Scientist: A tyrosine on a helical face rich in glutamates marks the site on our target, a metal-dependent transcriptional regulator from the Terrabacteria group. The binder is a nanobody.

The target sequence is: MSKKIYESGEMYLETILRLKETQETVRFVDIVKETKKAKSTVSQALTELKTKSFLKEGPNGELLLTKKGRKVAEDIYEKHCILTEFFIKLGVDPRIAEEDSCKFEHDISEETFQAIKKALEKGEPL

The starting nanobody is: QVQLQESGGGLVQAGGSLRLSCAASGGPFRLNSMGWFRQAPGKEREFVAASTSISGSPYYADSVRGRFTISRDNAKNTVYLEMNSLKPEDTAVYYCAANRGVLTEKSSPSDVNFWGQGTQVTVSS

Structure prediction before any mutation:
């Protein structure tokens, strides 16, 4: 079962959330620069997110997360953080851990994620 | 905008102790890692210690391991650095650092999303 469109949508939503932490305004060009994806790829993805009500466009092309979009972005951010620490505690170099977290955070089952999260919160040896 | 407010710096004799604190404010932010970097005169800013919000895992530079203790109060968005057995080489401006991602002893200043204003720690011999 393919989740490709939904998974790339999650990446864009998380990217918008992340950039808003350091910028007042996030626009199309910021997403292209941050993701290093082709402009046409980004444009198509953002259009789908707006159509599905995850994203809306404000004045002067500002990208704004809807309540629905923000929840998805926040969920992905949490998975990113937990998976990154998990890999680091397994002995993975932090840079590689960050990269691998980006690959896994969209596909990991909720059951597996919650198990990892609980293990980290308890401080148990892995 | 995230604002980081440090406190607790000062002058102390070698072998002494200080406790630094840093509180984050300015709205709901995803700040998974909070901690400290320091900059001695003529040197680059370097990692000291950090803690994560989810697991509370501490990370320390080798030069401070065993002497400094990082702790975090997630309810207050505050991180604390207890500095014991201070040495003259610990003299520096200590900057609170906050980041969406994990900060570790391998992190550089360019990895940090938000900085505090800095607080001076001076250890006299």
């Amino acid at each position: 079962m393919s989740k490709k469109i939904y998974e790339s949508g999650e990446m864009y939503l998380e990217t918008i959330l992340r950039l808003k932490e350091t910028q007042e305004t996030v626009r199309f060009v910021d997403i292209v620069k941050e993701t290093k994806k082709a402009k046409s790829t980004v444009s198509q993805a953002l259009t789908e997110l707006k159509t599905k009500s995850f994203l809306k466009e404000g004045p002067n092309g500002e990208l704004l997360l809807t309540k629905k979009g923000r929840k998805v972005a926040e969920d992905i951010y949490e998975k990113h953080c937990i998976l990154t620490e998990f890999f680091i505690k397994l002995g993975v170099d932090p840079r590689i851990a960050e990269e691998d977290s980006c690959k896994f955070e969209h596909d990991i089952s909720e059951e597996t994620f919650q198990a990892i999260k609980k293990a980290l919160e308890k401080g148990e040896p892995l | 905008q995230v604002q980081l407010q440090e406190s607790g710096g000062g002058l102390v004799q070698a072998g002494g102790s200080l406790r630094l604190s840093c509180a984050a404010s300015g709205g709901p932010f995803r700040l998974n890692s909070m901690g400290w970097f320091r900059q001695a005169p003529g040197k680059e800013r370097e990692f000291v210690a950090a803690s994560t919000s989810i697991s509370g895992s501490p990370y320390y530079a080798d030069s401070v391991r065993g002497r400094f203790t990082i702790s975090r109060d997630n309810a207050k968005n505050t991180v604390y650095l207890e500095m014991n057995s201070l040495k003259p080489e610990d003299t520096a401006v200590y900057y609170c650092a906050a980041n969406r991602g994990v900060l570790t002893e391998k992190s550089s200043p360019s990895d940090v999303n938000f900085w505090g204003q800095g607080t001076q720690v001076t250890v006299s011999s």

Colleague: That tyrosine is target Y77, numbering each chain sequentially rather than by an antibody scheme. All the structures and binding effects we discuss are computed predictions, not experimental findings.

Scientist: What do E105P and K106E in the binder's CDR3 do? E105 has no steady contact, while K106 forms a salt bridge with target D93 and rests on P94.

Colleague: They give a predicted loss, so the starting design remains the current lead. No reliable pose emerges. Glutamate may repel target D93, or proline may distort the loop.

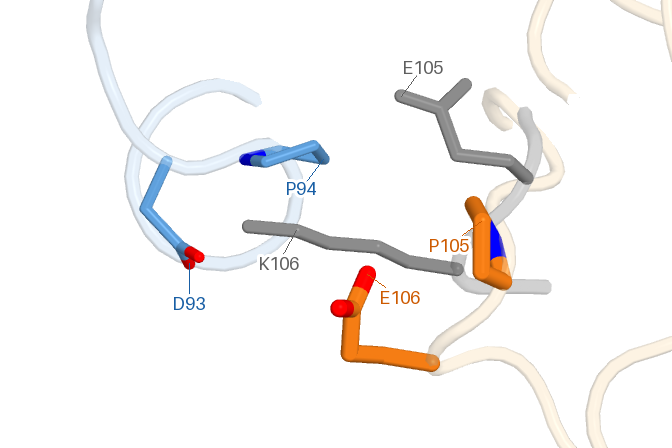
Binder K106E and E105P near target D93 and P94, with old side chains gray, new ones orange and target residues blue. Only one of the repeated predictions is pictured each time, with dashes for its possible hydrogen bonds; only those that persist from model to model count as bonds in the text.

Scientist: Suppose that lysine changes through K106Y, alongside S110E at a position with no steady contact?

Colleague: That is also a predicted loss, with the binder's placement uncertain. Removing the salt bridge could contribute, as could adding negative charge near an acidic surface.

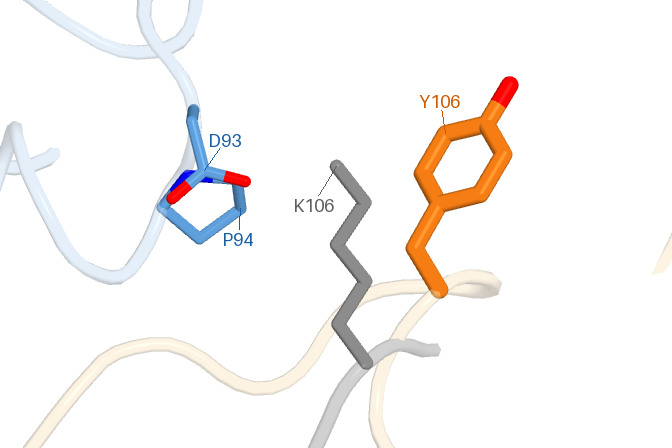
Binder K106Y beside target D93 and P94.

Scientist: And T104Q with K106G? Both original residues lie against target P94.

Colleague: Predicted binding is essentially unchanged, and neither is kept. Q104 grazes target I88 and P94, while G106 makes no lasting contact. The salt bridge to D93 therefore looks dispensable, at least in this pairing.

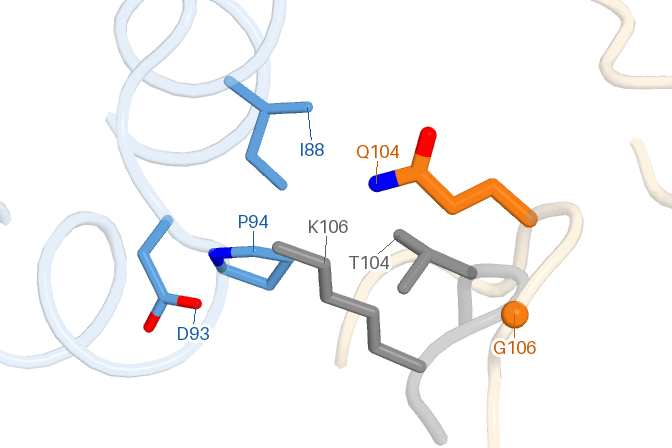
Binder T104Q and K106G with target I88, D93 and P94.

Scientist: What about P28L and V102H? P28 in CDR1 only brushes target E21, and V102 sits against target T84 and I88.

Colleague: The prediction comes out about level, so the current lead stays. The pose shifts, with L28 meeting target L17 and Y77, and H102 touching I88 and P94 and hydrogen bonding to E98. Binder R30 loses its contacts with Y77, which may help offset those additions.

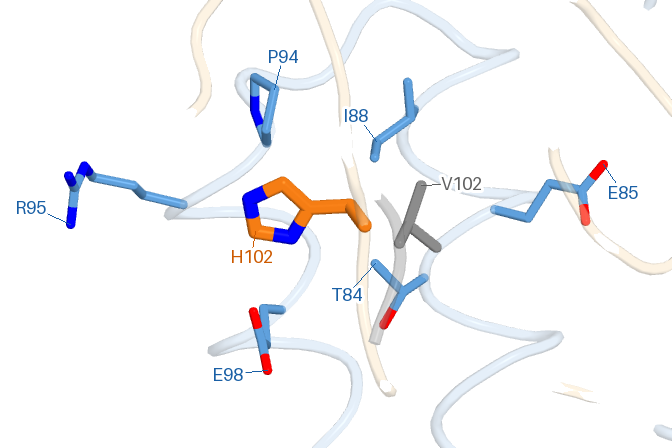
Binder V102H among target T84, I88, P94 and E98.

Scientist: How do I54Y and R100L fare? I54 in CDR2 touches target I82. R100 forms salt bridges with target E14 and E21, lies against R18 and Y77, and makes a backbone hydrogen bond to Y77.

Colleague: They bring a predicted gain, and both enter the current lead. L100 keeps the backbone bond and nestles against target R18, E21 and Y77, while Y54 has no steady contact. Relieving repulsion from R18 may outweigh losing the salt bridges, though neither mutation is tested alone.

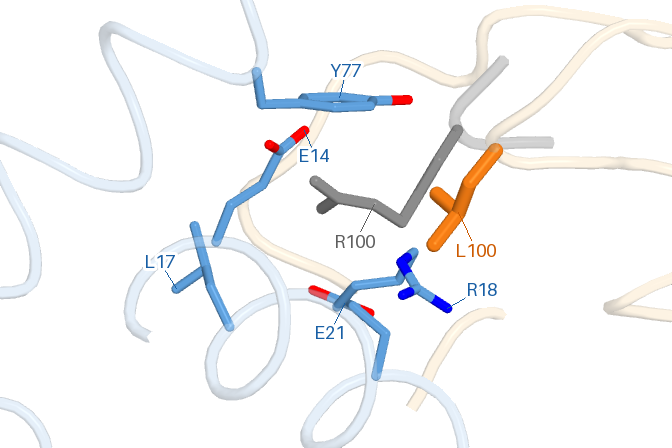
Binder R100L with target E14, R18, E21 and Y77.

Scientist: From there, what about Y54I with V102G? Y54 has no regular partner, and V102 now just skims target T84 and E98.

Colleague: The predicted loss is large, and there is no dependable pose. Glycine might loosen CDR3, but the sparse contacts of the old residues don't explain such a drop.

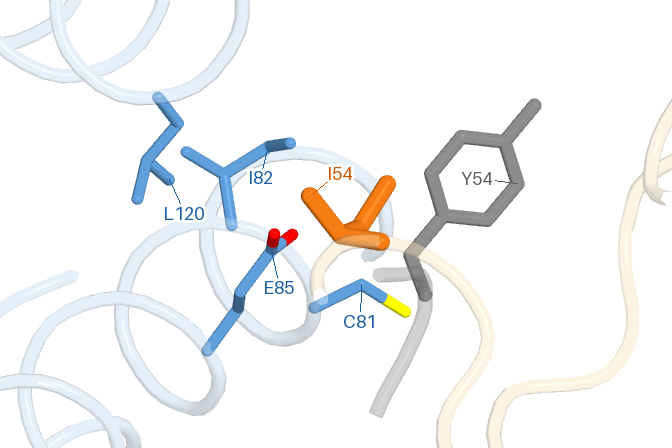
Binder Y54I, laid onto the earlier pose, near target C81, I82, E85 and L120.

Scientist: And R30S with K106Y? In the current lead, R30 lightly touches target Y77 and K106 has no persistent contact.

Colleague: This design shows a predicted loss. Y106 reaches target P94, but S30 holds nothing steadily. Binder L100 also loses its packing on target Y77, and binder F114 on E21, so the cost may be indirect.

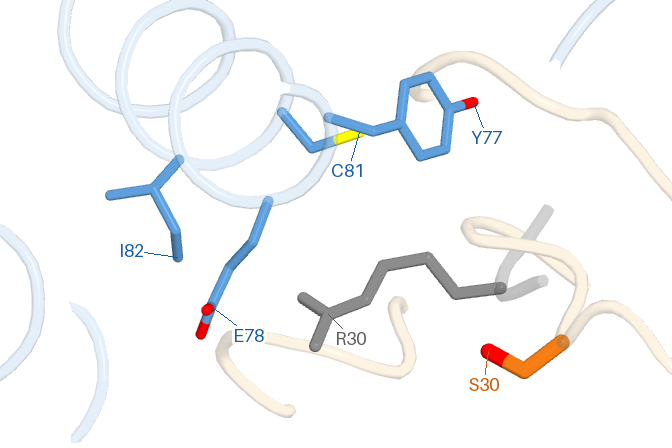
Binder R30S near target Y77, E78, C81 and I82.

Scientist: What if Y54I comes with K106F, where neither old residue steadily touches the target?

Colleague: A large predicted loss follows, without a trustworthy pose. Both designs restoring I54 fall sharply, which suggests tyrosine matters here. The contacts don't show why, and each design carries a second mutation.

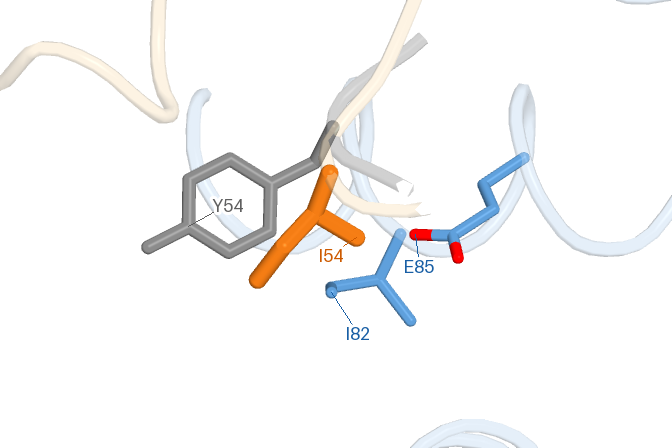
Binder Y54I, laid onto the earlier pose, beside target I82 and E85.

Scientist: How about P28Y and F29G? P28 rests on target E21, and F29 on L17, E21 and Y77.

Colleague: That pair produces a large predicted gain and joins the current lead. Y28 lies against target L17, K20, E21 and R70, with backbone hydrogen bonds to E21 and R70. G29 adds a backbone bond to E21. Glycine plausibly gives the loop the room and flexibility to seat the tyrosine ring against the nonpolar parts of those side chains.

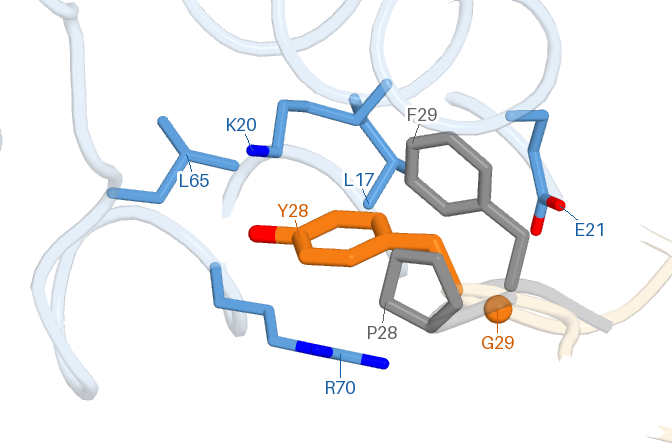
Binder P28Y and F29G near target L17, K20, E21 and R70, with the old binder laid onto the new pose.

Scientist: What happens with R30H and S57K? R30 now has a backbone hydrogen bond to target Y77, while S57 brushes target E85, K89 and L120.

Colleague: They cause a large predicted loss. H30 leans on target Y77 and K57 on I88, but binder N32 loses its backbone bond to Y77. Binder Y54, which in the current lead does lie against target Y77 and E78, leaves both. That disruption may be the cost, perhaps along with placing lysine near target K89.

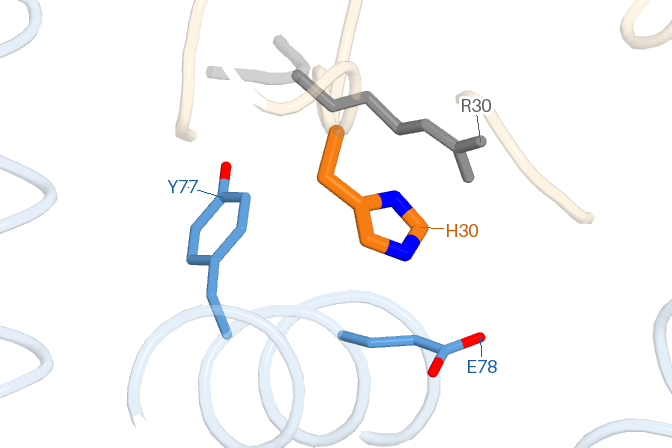
Binder R30H beside target Y77 and E78.

Scientist: And Y28P with N32H? Y28 spans target L17, K20, E21 and R70, and N32 touches target C81 besides bonding to Y77.

Colleague: The result is a predicted loss. H32 keeps that bond and adds contacts with target T84 and E85. P28 touches target L17, E21 and Y77, but the backbone bonds from binder positions 28 and 29 disappear, which probably outweighs the additions.

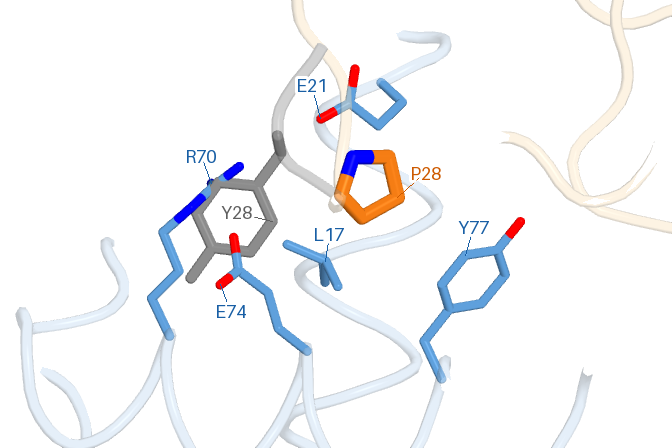
Binder Y28P near target L17, E21, R70 and Y77, with the old binder laid onto the new pose.

Scientist: What about changing the same tyrosine through Y28N, together with L100V? L100 touches target E21 and has its backbone bond to Y77.

Colleague: Together they give a predicted loss. N28 hydrogen bonds with target K20 and E21 but lacks the ring's packing and the bond to R70. V100 keeps its backbone bond and touches target R18 and Y77. Hydrogen bonds alone may not replace the ring, though valine could share the blame.

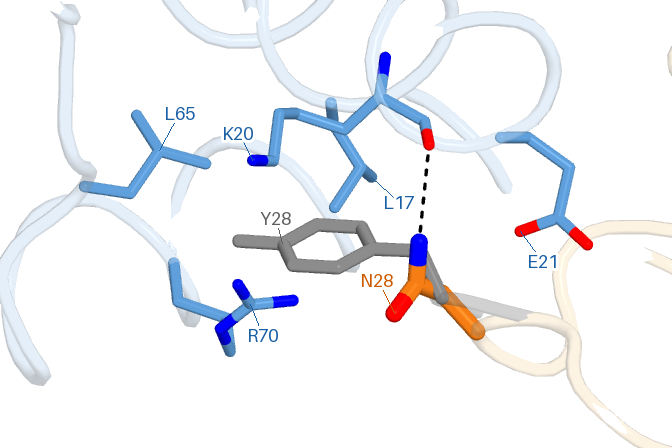
Binder Y28N among target L17, K20, E21 and R70.

Scientist: Suppose Y28P is paired with G29I? Both old residues make backbone bonds to target E21.

Colleague: A loss is predicted. I29 covers target L17, E21 and Y77, much as F29 did, and P28 rests only on E21. This resembles the earlier CDR1 arrangement, and losing the backbone bonds and the reach to R70 likely hurts.

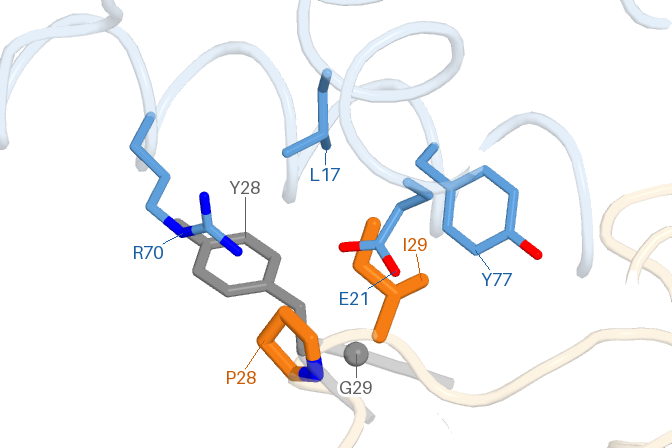
Binder Y28P and G29I near target L17, E21, R70 and Y77, with the old binder laid onto the new pose.

Scientist: What if Y28 stays, and G29I comes with S57E? G29 offers only that backbone bond, and S57 only glancing contacts.

Colleague: It comes out as a predicted loss. I29 keeps the bond and adds packing against target L17, E21 and Y77, while E57 barely reaches K89. However, binder Y54 leaves Y77, and binder Y59 loses its hydrogen bond to target E85. Bulk at position 29 or negative charge near E85 could be responsible.

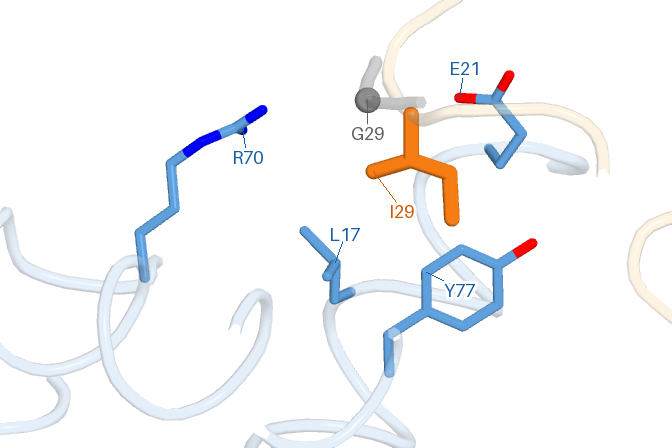
Binder G29I with target L17, E21, R70 and Y77.

Scientist: How do T52N and K106Y compare? T52 touches and hydrogen bonds to target E85, and K106 currently rests on target P94.

Colleague: They amount to a predicted loss. Y106 contacts target I88 and P94, but N52 scarcely meets E85, and binder V102 comes away from I88. Losing threonine's bond may matter, though every design containing K106Y falls behind.

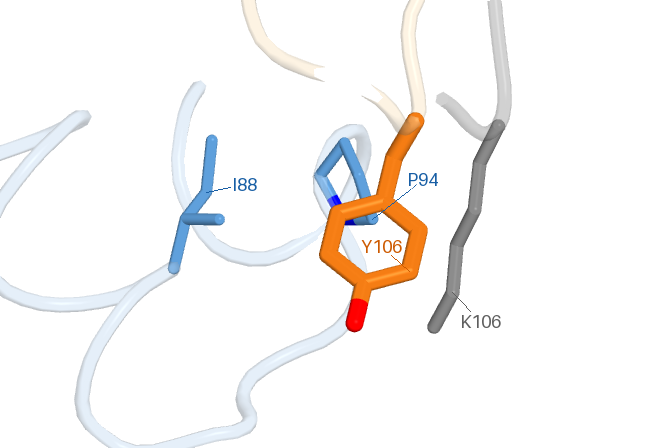
Binder K106Y beside target I88 and P94.

Scientist: Which design is best overall?

Colleague: The one carrying P28Y, F29G, I54Y and R100L. It shows a large predicted gain over the start, with moderate confidence in the modelled interface.

Its sequence is: QVQLQESGGGLVQAGGSLRLSCAASGGYGRLNSMGWFRQAPGKEREFVAASTSYSGSPYYADSVRGRFTISRDNAKNTVYLEMNSLKPEDTAVYYCAANLGVLTEKSSPSDVNFWGQGTQVTVSS

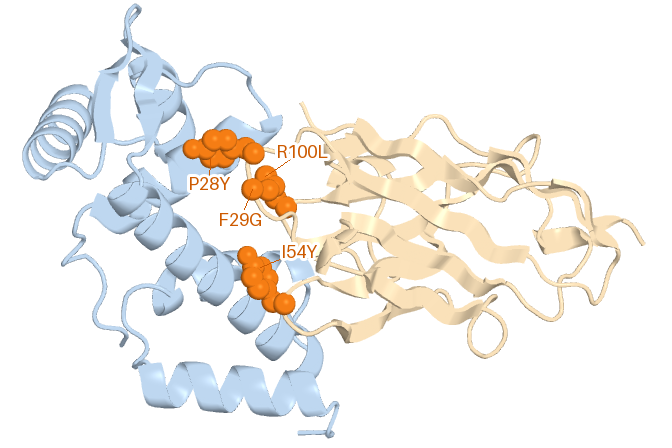
The whole final complex, with the target pale blue, the binder pale orange and the mutated side chains as orange spheres.

Scientist: So what does this target want from a binder?

Colleague: The predictions favor tyrosine at binder position 28 followed by glycine, laying a ring against target L17, K20, E21 and R70 with backbone bonds alongside. Around target Y77, they favor backbone bonds from binder R30, N32 and L100, with aromatic Y54 covering Y77, E78, C81 and I82. Uncharged leucine at 100, paired with Y54, is preferred to the starting arginine near target R18. The hydroxyl-bearing binder residues T52, S55 and Y59 hydrogen bond to target E85, while nonpolar V102 meets T84 and I88, and F114 meets E21 and T22.

They argue against removing either new tyrosine, adding bulk at 29 or placing charge at 57, and no replacement at 106 accompanies a gain. Because the mutations come in pairs, these preferences for single positions remain inferences.